Target, a cupin type-2 domain-containing protein from Halothiobacillus diazotrophicus: MPDRQSYLNHRMEAETIDHGNGIIERCLMVPERHAITHCRLTELVIEPDRIANWPEGATDSERIWHVIDGAGLMTRDTDQFAIVPGDVIHIARGIAHQVHSRGQRPLQLLCVTCPTGDQPAAPSASSPN

Starting design, a helical minibinder of 66 residues: MEAIERALARMEPEDAETLRRFVATGDWTASEVAHLLRRAAGPGMGPDELIDFVEDVLAVLRRPRQ

In silico complex, binder last:
């Protein structure tokens, strides 16, 4: 029988990565520790007034953000908009994005990161024969 | 109470009544709050105003009960 910890992680026990500058990431379900194989599920918590920034996007992955709590001003590529609880945002591979956590509450995001199915032409990631 | 007055001032009467019911009863879900926030925001609320509005609503709903 599979070990329960490979498919169940209690949030308070999740491995935490401190990125600095008030940005914390919890590894909720990740291939290095869990049974998941195609995606990563993390929680991103951004303290008030802090900015999380990915100027080149996620190089080999696409992302989905789901806002759990708080509010932010997001810039996705050239588009800028507020994100609030309940919002879901798709971020295609390589798309620059940032979010400014606004207000007095931390911005709390559920983040799904999935490797792209085929490797991109630039850089070429064609499977060898 | 300042946050609640600001939040209610931005709402149409039916949305304001929904928020008052959430506060009075404590009976709400994250989905219901998300729906209320987007419905009450309307098309004329810019990003900064929307963020302020959301912060006021969340502050009101997350207060300890007396």
């Amino acid at each position: 029988m599979p070990d329960r910890q490979s498919y169940l992680n209690h949030r308070m026990e999740a491995e935490t990565i401190d990125h600095g500058n008030g940005i914390i990431e919890r590894c909720l379900m990740v291939p290095e520790r869990h049974a998941i194989t195609h995606c990563r599920l993390t929680e991103l918590v951004i303290e008030p007034d802090r900015i999380a920034n990915w100027p080149e996007g996620a190089t080999d992955s696409e992302r989905i953000w789901h806002v759990i709590d708080g509010a932010g001003l997001m810039t996705r590529d050239t588009d800028q908009f507020a994100i609030v609880p309940g919002d879901v945002i798709h971020i295609a591979r390589g798309i620059a994005h940032q979010v400014h956590s606004r207000g007095q509450r931390p911005l709390q995001l559920l983040c799904v990161t999935c490797p792209t199915g085929d490797q991109p032409a630039a850089p070429s990631a064609s499977s060898p024969n | 109470m300042e946050a609640i007055e600001r939040a209610l001032a931005r709402m149409e009467p039916e949305d304001a009544e929904t928020l008052r019911r959430f506060v009075a009863t404590g009976d709400w879900t994250a989905s219901e709050v998300a729906h209320l926030l987007r419905r009450a925001a309307g098309p004329g609320m810019g990003p900064d105003e929307l963020i302020d509005f959301v912060e006021d609503v969340l502050a009101v709903l997350r207060r300890p009960r007396q």

The site on the target combines strand residues (D69, G72, L73, Q80, F81, A82, G86 and D87) with loop residues (A71, V84, P85 and R102 through R105). All structures and binding outcomes here come from computation, not measurement. Each step makes one or more substitutions in the incumbent, the best binder so far, and is judged against it. The starting design is the first incumbent, and it has no reliably modelled position on the target.

I51F with R62T weakens predicted binding. Both lie in the binder's helix 4, where an aromatic ring replaces a branched aliphatic side chain and a short polar group replaces a long cation. Neither design docks convincingly, so no contact explains the loss, and either substitution could be responsible.

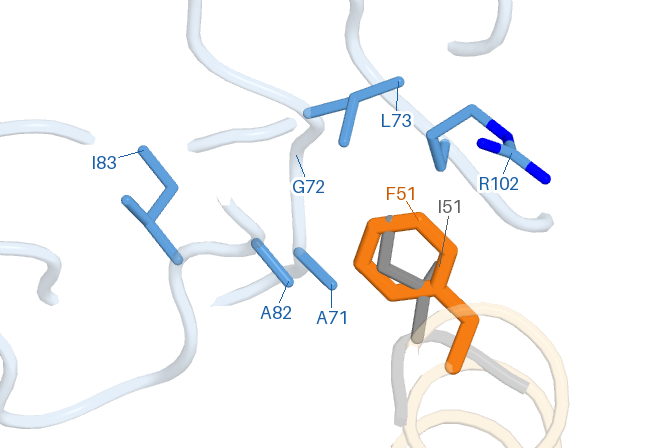
I51F near target A71, L73, A82 and R102, with the old side chain gray, the new one orange and the target's residues blue. In every panel, a dashed line is a polar contact in that particular model; the discussion ignores those that don't recur across predictions.

What L50M does to predicted binding is leave it about as it is. Methionine keeps this helix 4 position hydrophobic while adding flexibility, but the binder's placement stays uncertain. L50 remains.

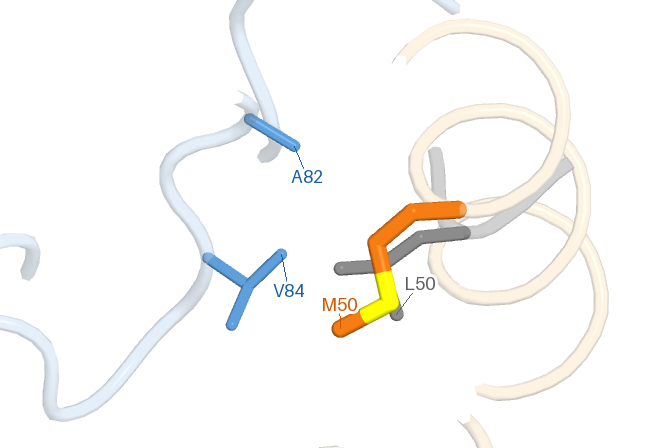
L50M near target A82 and V84.

With A34E and I51L in place, the target is predicted to be engaged worse than by the incumbent. One puts a charge on helix 3, and the other moves a side-chain branch on helix 4. There is no trustworthy complex to inspect, and their effects cannot be separated.

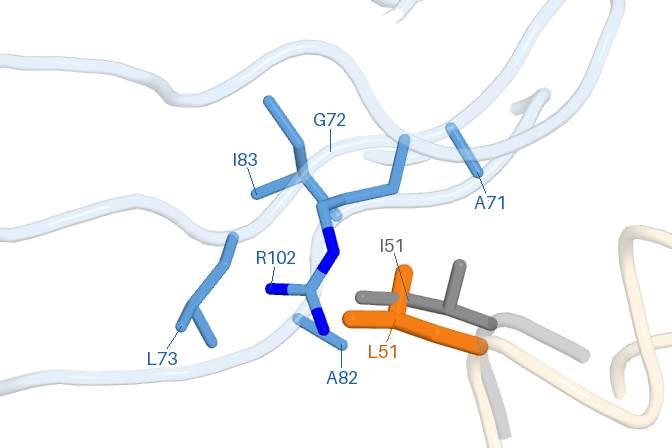
I51L near target A71, L73, A82 and R102.

Next comes A34V alone, and modelled binding worsens. Valine is bulkier than alanine and less suited to a helix. Either property might matter, but with no settled pose the cause stays open.

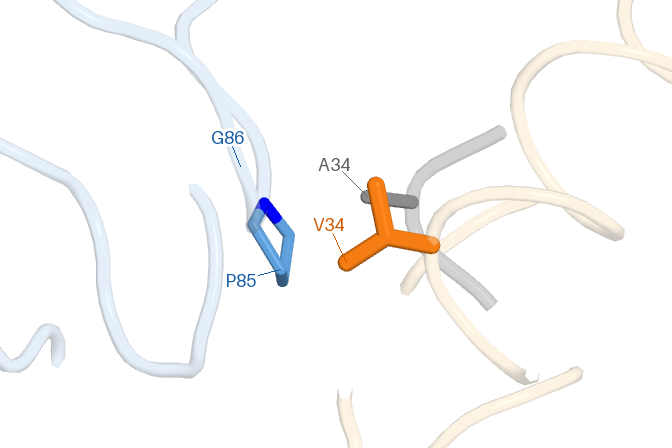
A34V near target P85 and G86.

With P47Y installed, the design is expected to be a roughly equivalent binder. Exchanging the rigid proline near the start of helix 4 for a large aromatic residue yields no dependable pose, and P47 stays.

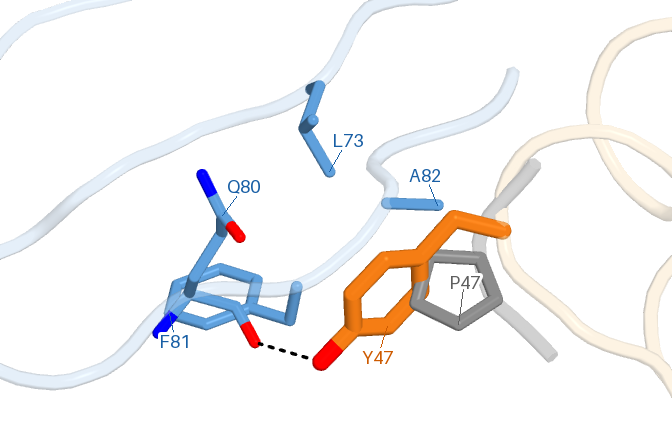
P47Y near target L73, Q80, F81 and A82.

Under D48E, predicted affinity holds steady. The helix 4 acid keeps its charge and reaches one methylene farther, which is not enough to give the binder a definite position. It is not adopted at this step.

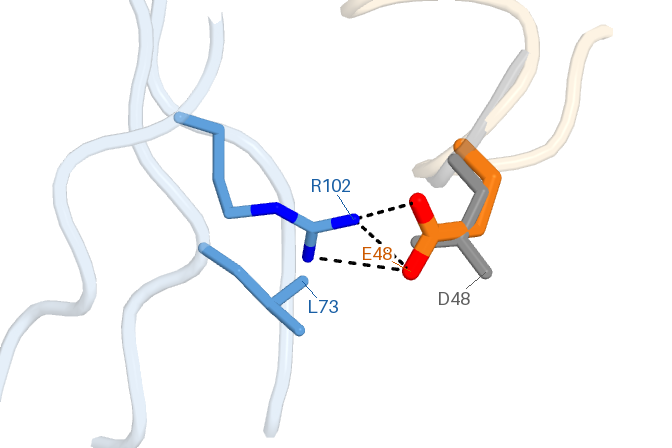
D48E near target L73 and R102.

A30D with D48L has no clear effect on computed binding. The pair adds an acid to helix 3 and removes one from helix 4. The docking remains unresolved, so no contacts can be compared, and neither is kept.

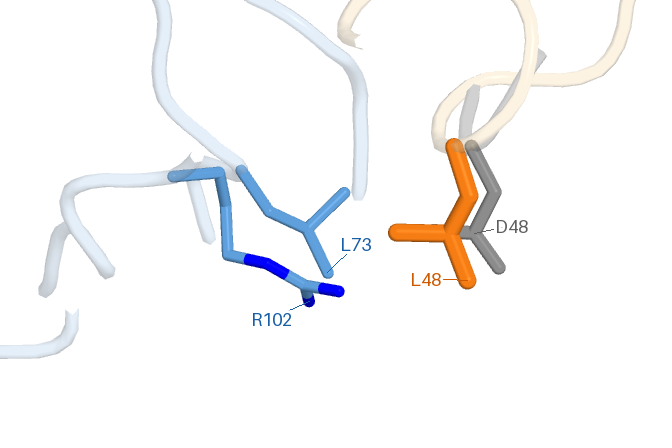
D48L near target L73 and R102.

What D48E and E55D together do to predicted binding is strengthen it. A confident pose appears, in which the binder's E48 forms a salt bridge with target R102. The binder's D55 rests against target G103 and hydrogen-bonds to the backbone of Q104. Both helix 4 acids thus meet one loop, whose arginine and backbone are natural partners for carboxylates. D48E alone made no difference and E55D is untested alone, so the gain belongs to the pair. This variant becomes the incumbent.

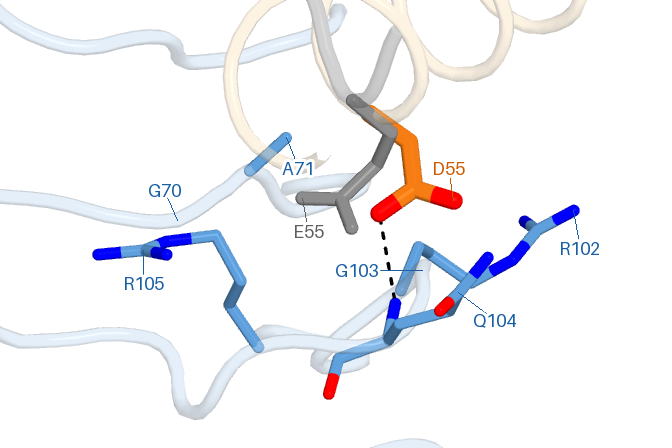
E55D near target A71, R102, G103, Q104 and R105.

With I51V in place, the modelled binder engages the target worse than the incumbent does. The binder's I51 lies against target G72, L73, A82 and R102; with valine, the pose is no longer reliable. Valine is only a methylene smaller, which suggests that isoleucine's full reach is needed to fill this patch. The earlier losses with phenylalanine and leucine are consistent with a preference for its shape, though each came with another substitution. I51 stays.

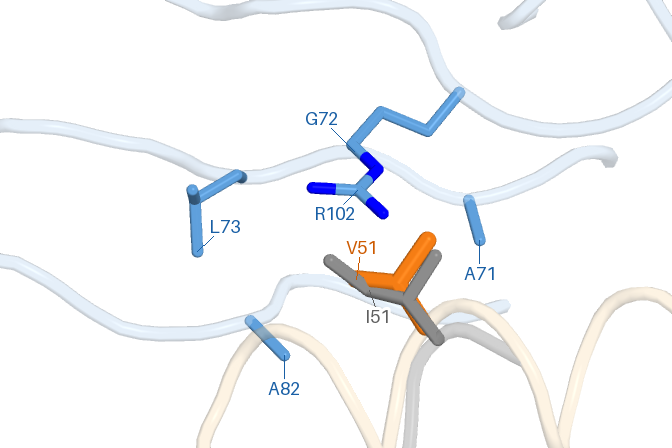
I51V near target A71, G72, L73, A82 and R102.

The next step combines A30D, D55E and D56E, and predicted binding improves greatly. The binder's A30 had no persistent contact, whereas D30 leans on target P85, despite sitting near the like charge of D69. Position 55 returns to glutamate, keeping its G103 contact and its hydrogen bond to the Q104 backbone while also reaching A71. Position 56 has no stable contact before or after.

The pose also shifts. Binder A34 gains target V84, and binder P47 gains L73 and F81. Meanwhile binder L37, L50 and V54 lose target P85, V84 and A71, respectively. The gain may reflect better seating of both helices, but no single substitution can be credited, and aspartate at 55 is evidently not essential. All three are carried forward.

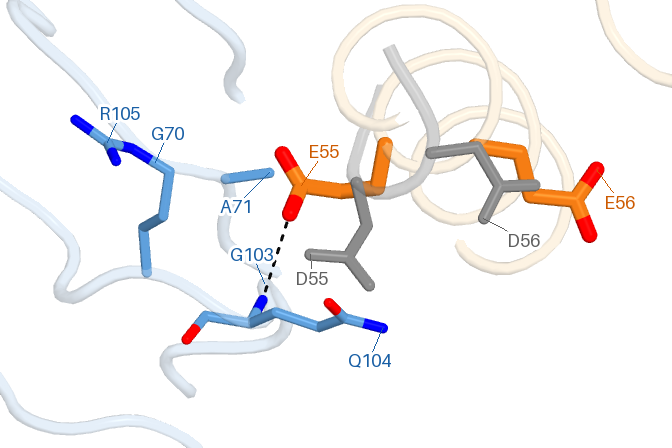
D55E and D56E, with target A71, G103, Q104 and R105.

With L50F installed, the design is predicted to be a superior binder. The binder's L50 touches target A82, while F50 covers both A82 and V84, regaining a contact lost when the pose shifted. Binder A34 gives up its contact with target P85. The broad ring probably buries these small nonpolar side chains more fully than leucine can. Methionine brought no such gain, though it was tried in a design without a settled pose. F50 joins the incumbent.

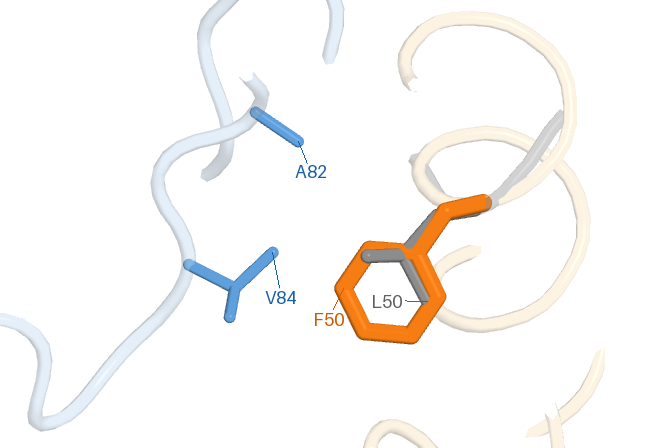
L50F against target A82 and V84.

Under A34V, R38Y and P47W, computed affinity drops steeply. In the incumbent, binder A34 sits against target V84, R38 forms a salt bridge with target D87, and P47 nestles against target L73, F81 and A82. The variant has no credible pose. Tyrosine cannot supply the positive charge, and valine and tryptophan may crowd places where compact residues fit. The blame cannot be divided, although A34V was also unfavorable alone. None is kept.

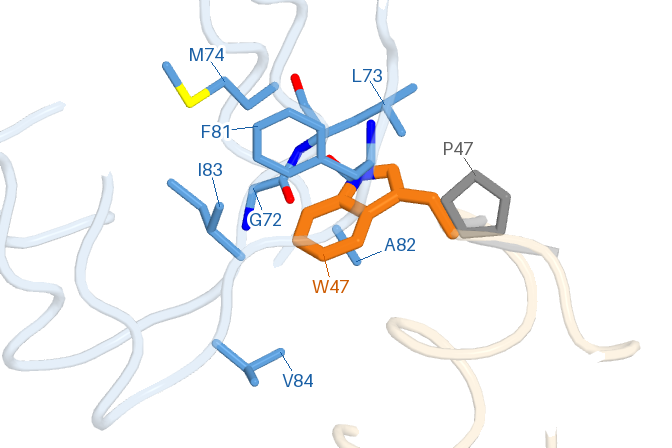
P47W laid onto the earlier design's pose, near target L73, F81, A82 and V84.

F22K leaves predicted binding essentially unchanged. Neither residue at this helix 2 position holds a contact with the target, which probably explains why so large a chemical change matters so little. F22 remains.

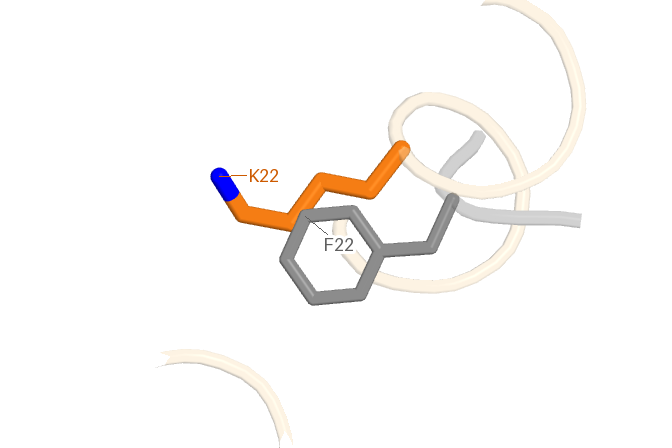
F22K, with no target residue close enough to be drawn.

What S31A does to modelled binding is leave it much as it is. Serine and alanine at this helix 3 position both only graze target P85 and G86, so the hydroxyl appears to contribute little. S31 is retained.

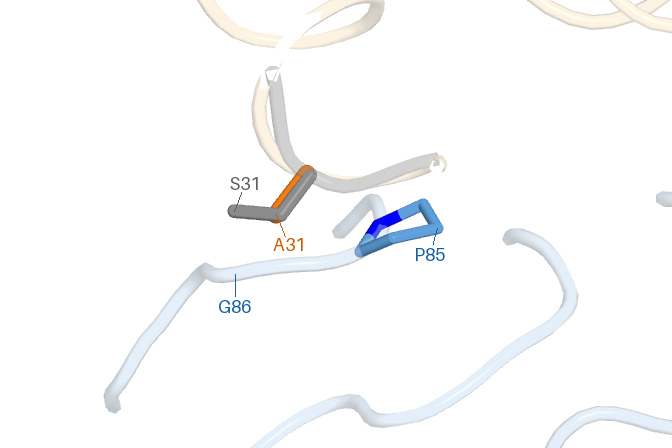
S31A beside target P85 and G86.

With E5D and S31A in place, the target is predicted to be engaged about as well as by the incumbent. The binder's position 5, in helix 1, makes no lasting contact with either acid, and A31 again just brushes target P85 and G86. Neither substitution is adopted.

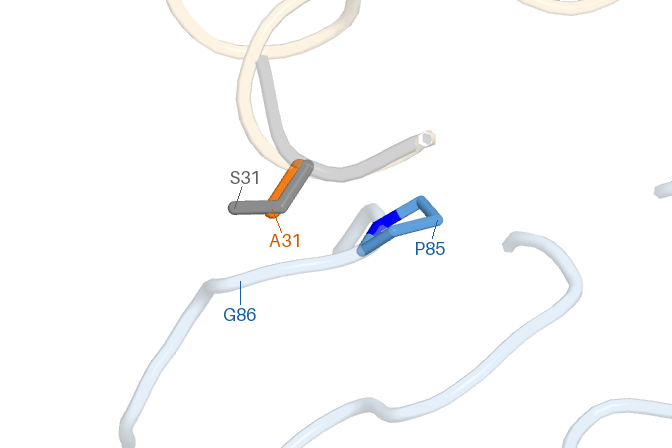
S31A, from the variant that also carries E5D, beside target P85 and G86.

Next is L61M, and computed binding holds. Although position 61 belongs to helix 4, neither leucine nor methionine there engages the target consistently, so exchanging these hydrophobic residues leaves the interface much the same. L61 stays.

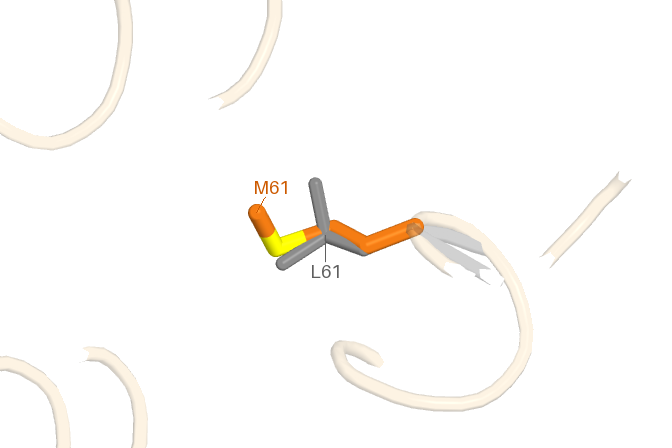
L61M, with no target residue close enough to be drawn.

The best design overall is the incumbent from the L50F step. It differs from the start by A30D, D48E, L50F and D56E, has a confidently modelled interface and is predicted to bind far better.

Its sequence is: MEAIERALARMEPEDAETLRRFVATGDWTDSEVAHLLRRAAGPGMGPEEFIDFVEEVLAVLRRPRQ

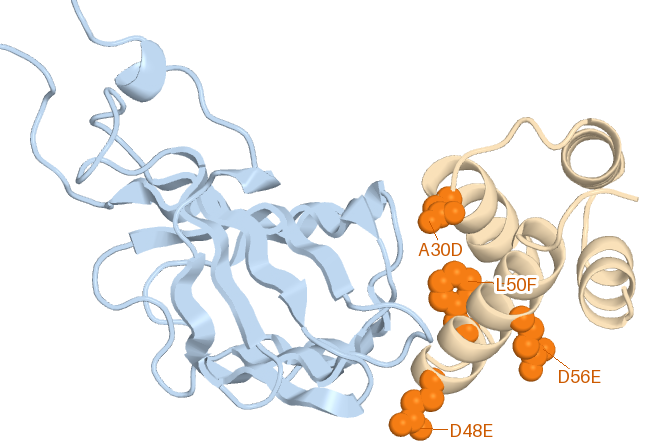
The whole final complex, with the target pale blue, the binder pale orange and the side chains that differ from the start as orange spheres.

The predictions favor a binder that lays helices 3 and 4 over the target's nonpolar patch of A71, G72, L73, F81, A82 and V84. The best-supported choices, each tested by a single substitution, are a full-length isoleucine at binder position 51, a phenylalanine at 50 spanning target A82 and V84, and a small alanine at 34, which faces V84. Binder P47 covers target L73, F81 and A82, and V54 adds to the packing on V84.

Around that patch, the favored design pairs charges. Binder E48 bridges to target R102 and leans on L73, while an acid at 55 hydrogen-bonds to the target's Q104 backbone. Binder R38 pairs with target D87. Binder D30 rests on target P85 and pairs with R105, and binder R62 pairs with target D69. Each of those last two also lies near a like charge, D30 by D69 and R62 by R105, so their placement probably matters. The individual worth of these polar contacts is not established.

The predictions argue against shortening I51 or putting valine at 34. Less firmly, since these came in combinations, they also argue against other shapes at 51, glutamate at 34, tryptophan at 47 and losing the arginine at 38 or 62. The substitutions tried at binder positions 5, 22, 31 and 61 offer no predicted gain.